Interviewer: The starting design is a nanobody against an OmpA-like domain-containing protein from Gammaproteobacteria.

The target sequence is: MKQLTLIILFLTGINVAYAQTTLPFPTTEAEIVQALTPQPDSQRQRKGFGTEGKGVKAIRDDNPKVGALILFDFNSAQIKSESYSLLREFANALQGGLSDTQIIIAGHTDNSGTEAYNLKLSKQRARAVRAFLISAYDIADNRLTIKAFGESQPIETNNTESGQMKNRRVEFIRE

The nanobody sequence is: EVQLVESGGGLVQAGGSLRLSCVASGITIEDHIIAWYRQPPGNERDWVATIIDDVIFYADSVKGRFTVSRDNAKNTLYLQMNSLEPEDTATYYCWDNEDNIWGQGTLVTVSS

Computed backbone of the complex, before any changes:
Amino acid sequence: MKQLTLIILFLTGINVAYAQTTLPFPTTEAEIVQALTPQPDSQRQRKGFGTEGKGVKAIRDDNPKVGALILFDFNSAQIKSESYSLLREFANALQGGLSDTQIIIAGHTDNSGTEAYNLKLSKQRARAVRAFLISAYDIADNRLTIKAFGESQPIETNNTESGQMKNRRVEFIRE
Amino acid sequence: EVQLVESGGGLVQAGGSLRLSCVASGITIEDHIIAWYRQPPGNERDWVATIIDDVIFYADSVKGRFTVSRDNAKNTLYLQMNSLEPEDTATYYCWDNEDNIWGQGTLVTVSS
Repeated sequence: MKQLTLIILFLTGINVAYAQTTLPFPTTEAEIVQALTPQPDSQRQRKGFGTEGKGVKAIRDDNPKVGALILFDFNSAQIKSESYSLLREFANALQGGLSDTQIIIAGHTDNSGTEAYNLKLSKQRARAVRAFLISAYDIADNRLTIKAFGESQPIETNNTESGQMKNRRVEFIRE
Repeated sequence: EVQLVESGGGLVQAGGSLRLSCVASGITIEDHIIAWYRQPPGNERDWVATIIDDVIFYADSVKGRFTVSRDNAKNTLYLQMNSLEPEDTATYYCWDNEDNIWGQGTLVTVSS
């Protein structure tokens, strides 16, 4: 773990990243396909694939990604039925406009609880989302891989309920 | 060799109950994504329910009537089917996602 992931330098790094990109939270098949479609090559030339500084890593926007506010039971990976319609939209996108893609399903939490607990919870939640897509919609299992970040990658402040809600998310990342 | 063996099917009147079993060998069922599917006569297989870790998902058509449970000591998955309807008539299969292995199925017939 790098010292720049320590809280003070982490907050400075987050400010730079947030100034450049806001994570979209699409809710329809068409919006999901659009958000996970790569940008034209001219945009990629300006950003490159890595950071310019070797001792500090900036958040890069090389891979299209979206957030999903999938509701789970408290301290659980059980998906609430209210989120089934959103997951249907993702499944439809994966079966349609994204039918030839590889997707990383990344679990995230807010900062409530320990880091170790939240890492495990985020892994279980990502696995549950993957299993639902495979089972209910026949998405090929080799298209979907898992990452778990626990509380380590907030996109909003954890000091408000609304920020914590955004941090309690699953991300779909196109490889 | 991975094998899944379903049992517990039979004839039941509408409103009745049955419990199906899926006994696994060659895997530890707790470590796999396991699902119940059903195939009505003359139709394609339909998803019924899935268990992964401690998480269970149900198809809308069975939610509230069917319950999945797992006995890890017996390496067995169960499907408790209550309030059965004639539309539930099908051959029921369990499926191991990781190995892409199906059981042979057990027939459930619900009479009106």

How does it sit on the target?

Designer: Every structure and binding effect here is a computer prediction, not a measurement. Numbering runs sequentially along each chain, without an antibody scheme.

The binder lies against the target helix that carries R127 through A136. In CDR2, D53 forms a salt bridge with target R127, T50 hydrogen-bonds to target S135, and I52 and F57 cover the helix between them. Binder V55 and I56 meet the neighbouring target loop around Q78. I33 in CDR1, W95 in CDR3 and the framework residues Y37 and W47 also engage the helix.

Interviewer: The first mutant combines T50Q, I52Q and F57V. What do those positions touch?

Designer: T50 bonds to target S135, I52 rests on target R127 and A131, and F57 lies against target I79, A128, A131 and F132. The mutant scores far below the start, which remains the running best. It has no reliably predicted placement. Losing hydrophobic cover over the helix may be responsible, but the edits cannot be separated.

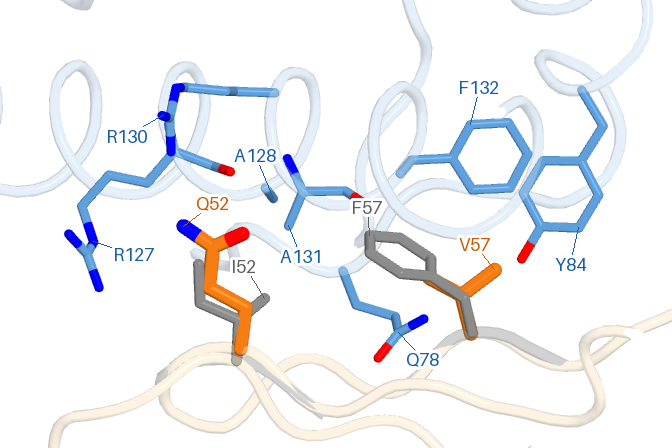
F57V and I52Q are laid onto the earlier pose, with old side chains gray, new ones orange and target residues, including R127, A131 and F132, blue. Only one of the repeated predictions is pictured each time, with dashes for its possible hydrogen bonds; only those that persist from model to model count as bonds in the text.

Interviewer: What about F57V with D53A and W95L?

Designer: Besides the F57 ring, this replaces the charge paired with target R127 and the tryptophan against target I134. It is predicted to be severely damaging, and no dependable pose emerges. Each edit shrinks a contacting side chain, so any could contribute.

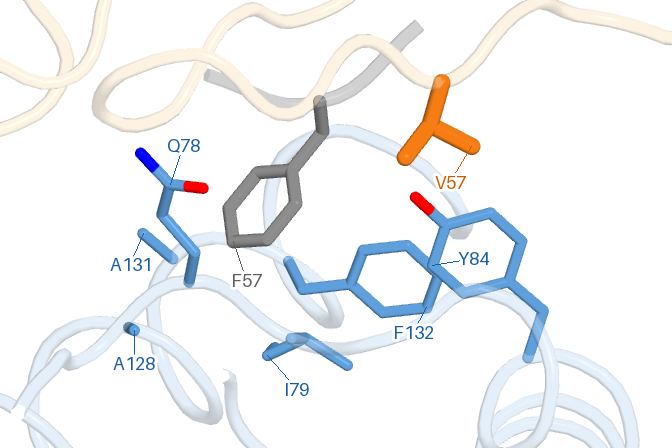
F57V is shown with target I79, A128, A131 and F132.

Interviewer: How does I56A fare alone?

Designer: I56 hydrogen-bonds to target Q78 through its backbone. Alanine is expected to help greatly, and this mutant becomes the running best. The bond survives, as it needs no particular side chain, and binder D31 gains a backbone hydrogen bond to target R127. The binder may settle a little differently, though the contacts at position 56 do not explain so large a gain.

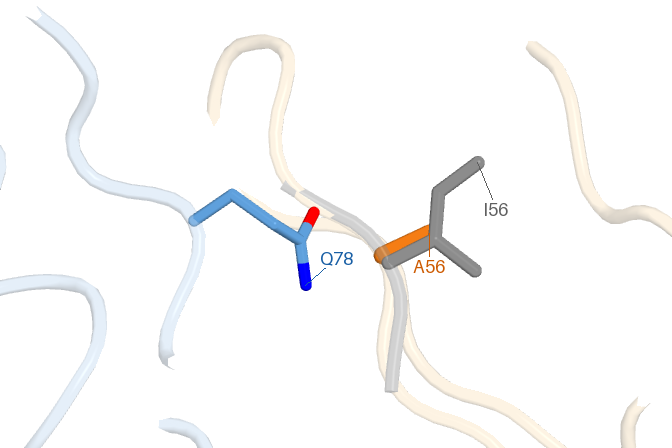
I56A is shown beside target Q78.

Interviewer: With A56 in place, what do I33Y, D53I and V55T do?

Designer: I33 touches target A131, D53 pairs with target R127, and V55 leans on target A77 and Q78. The mutant scores far below the running best, with its placement uncertain. Isoleucine cannot make the salt bridge, but a bulky tyrosine or a more polar threonine might also be costly.

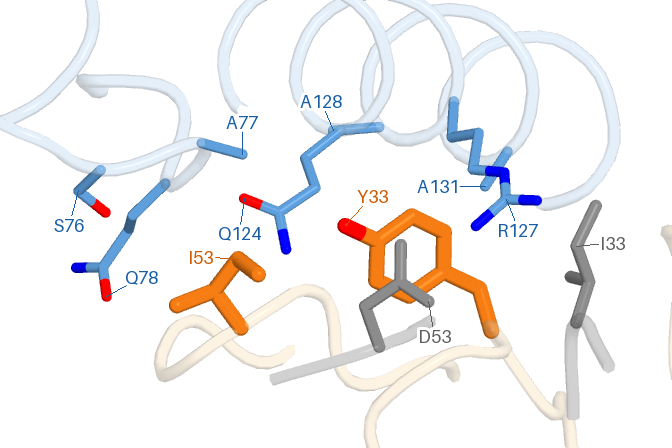
I33Y and D53I appear with target residues including Q124, R127 and A131.

Interviewer: And I33V, D53Q and F57Y?

Designer: I33 and D53 have those same partners, while F57 contacts target I79, A128 and F132. Together the edits are expected to hurt badly, and the complex cannot be modelled with confidence. They look conservative, yet glutamine drops a charge, valine trims a contact and tyrosine brings a hydroxyl to a nonpolar patch. Which matters most is unresolved.

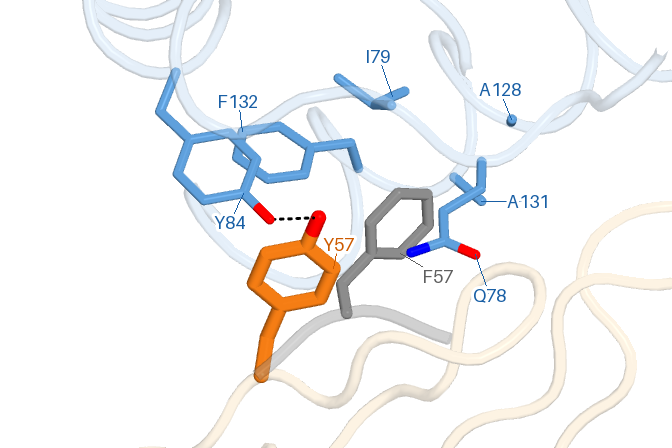
F57Y is shown among target I79, Y84, A128 and F132.

Interviewer: What happens when I33Y and F57Y come with A56Y?

Designer: I33 meets target A131, F57 covers the patch around target F132, and the A56 backbone bonds to target Q78. This combination is predicted to be highly damaging and gives no trustworthy pose. D53 is still present, so keeping that charge is not enough. Crowding by one or more tyrosines is a possible cause.

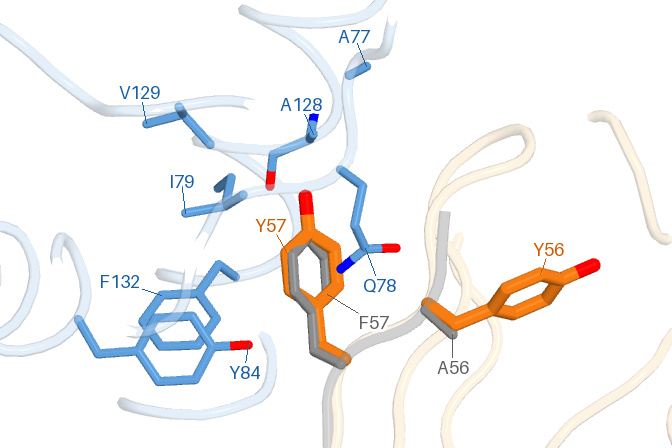
F57Y and A56Y are laid onto the earlier pose near target Q78, I79 and F132.

Interviewer: What does D53H do by itself?

Designer: It replaces the aspartate that pairs with target R127, and it scores far below the running best. There is no reliable pose to inspect. Histidine is larger and lacks the negative charge, which suggests that the salt bridge matters. That fits the alanine, isoleucine and glutamine mutants too, although they carry other edits.

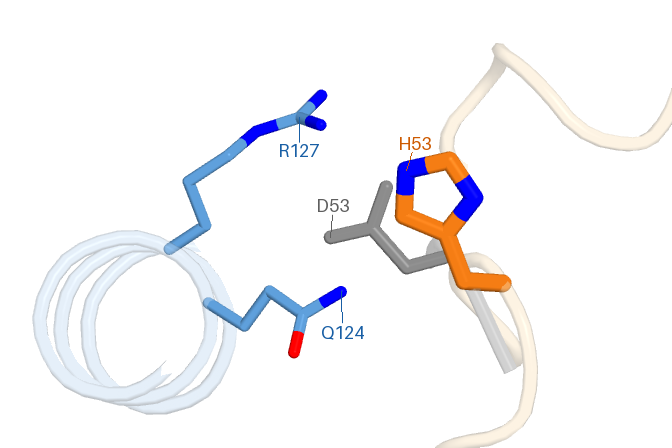
D53H is shown with target Q124 and R127.

Interviewer: And I33L alone?

Designer: I33 sits against target A131. Leucine is predicted to be advantageous and joins A56 in the running best. It keeps that contact, while binder Y37 loses its hydrogen bond to the backbone of target S135. Leucine has the same size and hydrophobic character but branches farther from the backbone, which may fit this helix surface better.

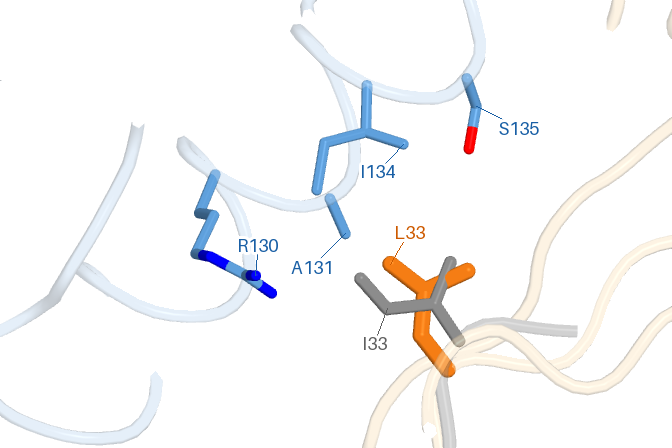
I33L appears beside target R130, A131, I134 and S135.

Interviewer: From there, how do L33Q, V55I and N97E fare?

Designer: L33 touches target A131, V55 touches target A77 and Q78, and N97 in CDR3 now hydrogen-bonds to target D141. The set is expected to hurt greatly, leaving the binder without a convincing placement. Glutamate could repel target D141, and glutamine could suit the nonpolar contact poorly, but neither edit is isolated.

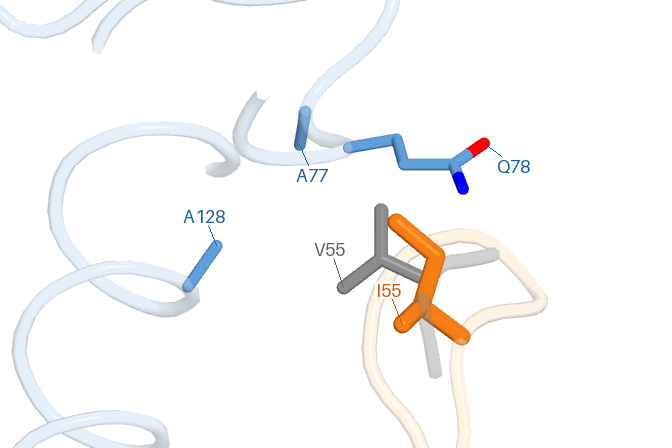
V55I is shown with target A77, Q78 and A128.

Interviewer: What about the single edit F57T?

Designer: In the running best, F57 spans target I79, A128, A131 and F132. Threonine scores far below it, and its contacts cannot be assigned reliably. The two small target alanines probably leave room for a broad ring that reaches both helix and loop. A short, polar side chain would leave that space unfilled.

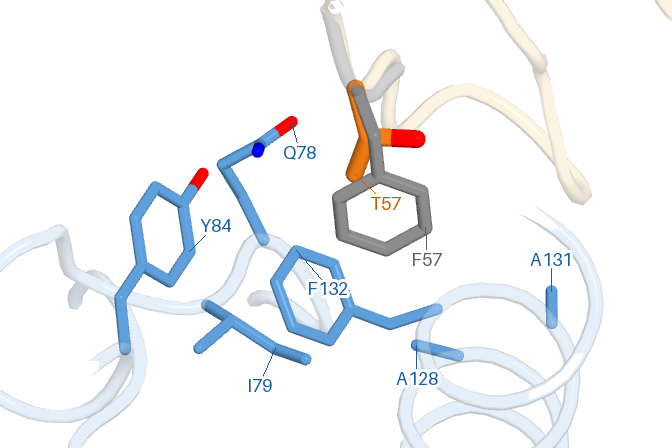
F57T is laid onto the earlier pose among target I79, A128, A131 and F132.

Interviewer: How does D54E compare?

Designer: Binder D54 has no lasting contact with the target. The edit is predicted to be tolerated, scoring about level with the running best, and is not carried forward. Glutamate finds no steady partner either, so lengthening the side chain while keeping its charge probably changes little.

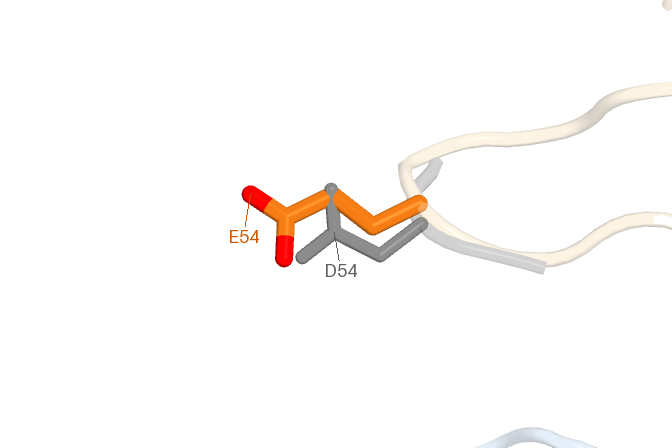
D54E is shown with no target residue close enough to draw.

Interviewer: And D54E together with V55I and A56L?

Designer: D54 is free, V55 rests on target A77 and Q78, and A56 makes the backbone bond to target Q78. This mutant scores above the running best, so all three edits are carried forward. E54 just grazes target Q78, I55 keeps the valine's contacts and adds target A128, and L56 retains the backbone bond. Elsewhere, binder F57 reaches target Y84, Y37 regains its bond to target S135, and N97 loses its bond to target D141.

Fuller hydrophobic packing may explain the gain, though no single edit can take the credit. V55I also appears in the damaging mutant with L33Q and N97E, so a combination says little about each member.

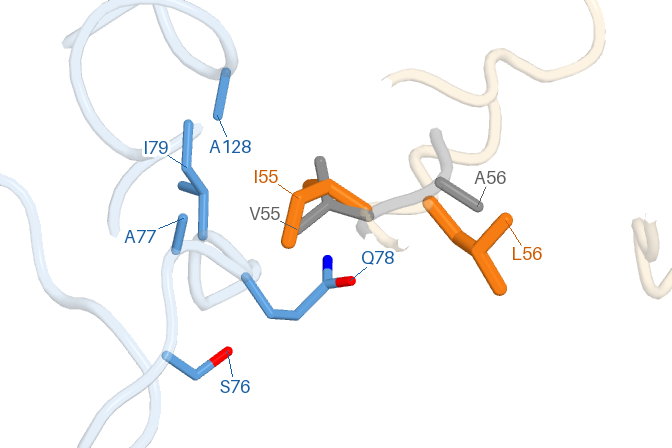
V55I and A56L appear with target A77, Q78, I79 and A128.

Interviewer: What does I52F do on that background?

Designer: I52 lies against target R127 and A131. Phenylalanine scores about the same, so isoleucine stays. The ring keeps both contacts, binder F57 picks up target A131, and binder D31 loses its backbone bond to target R127. There seems to be room for a larger hydrophobic group, with no net benefit.

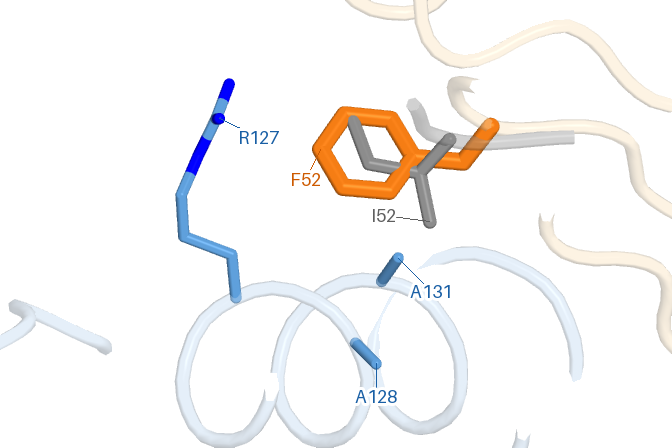
I52F is shown beside target R127, A128 and A131.

Interviewer: And L56Y?

Designer: L56 holds target Q78 through its backbone. Tyrosine is expected neither to help nor to hurt, and the running best is unchanged. The bond persists, and binder F57 again adds target A131. A backbone contact plausibly explains why such different side chains fit. It also hints that the trouble in the triple tyrosine mutant lies at position 33 or 57, although the background differs.

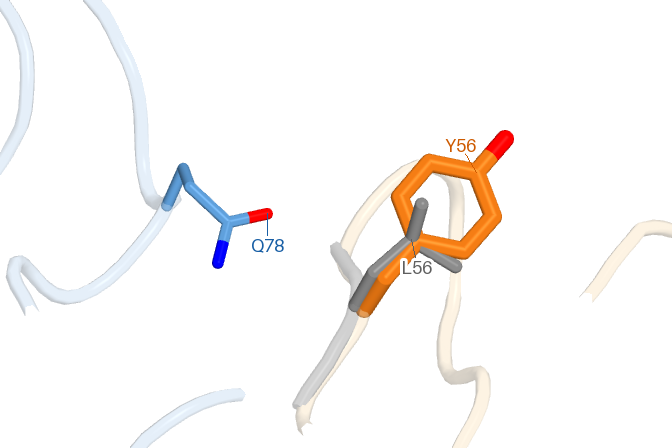
L56Y appears next to target Q78.

Interviewer: What about I52R?

Designer: This replaces the isoleucine lying on target R127 and A131. It is predicted to be strongly damaging, and no credible pose results. Since phenylalanine is tolerated, bulk alone is an unlikely cause. More probably, a positive charge repels target R127 and spoils a nonpolar contact.

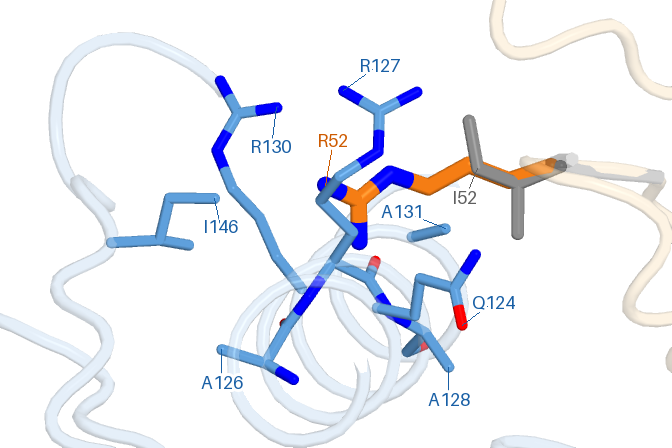
I52R is laid onto the earlier pose near target R127, R130 and A131.

Interviewer: Which design is best overall?

Designer: The one carrying I33L, D54E, V55I and I56L, with position 56 reached by way of alanine. It scores far above the start and its interface is confidently modelled, though whether it really binds is unknown.

Its sequence is: EVQLVESGGGLVQAGGSLRLSCVASGITIEDHLIAWYRQPPGNERDWVATIIDEILFYADSVKGRFTVSRDNAKNTLYLQMNSLEPEDTATYYCWDNEDNIWGQGTLVTVSS

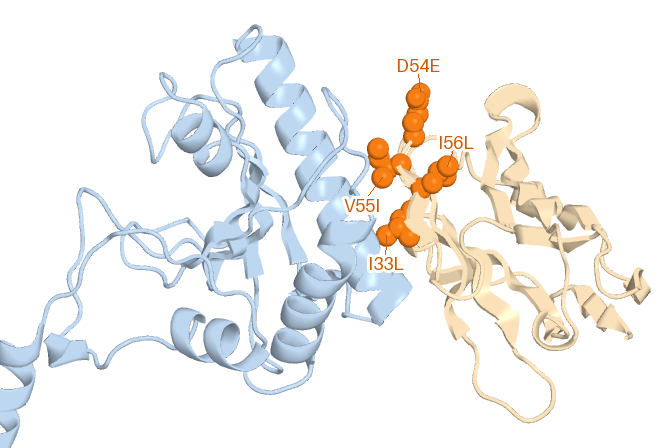
The whole final complex is shown with the target pale blue, the binder pale orange and the side chains that differ from the start as orange spheres.

Interviewer: What does this target want from a binder?

Designer: The predictions favor hydrophobic cover along its helix, with a negative charge beside target R127. Single edits make the clearest case for binder D53 as that charge and F57 as the ring over target I79, A128 and F132. Around them, the predictions favor leucine at binder position 33 and isoleucine or phenylalanine at 52. At the target loop, they favor I55 in combination with E54 and L56, although position 54 accepts either acid and position 56 keeps its backbone bond to target Q78 with varied side chains.

Binder Y37, W47, T50 and W95 hold target I134 through A136, and N97 rests against target D141, but none is tested alone. The edits to avoid are those that remove the charge at 53, shrink the ring at 57 or put a positive charge at 52. On weaker evidence from combined edits, the predictions also disfavor tyrosine at 57, bulky or polar residues at 33 and an acid at 97.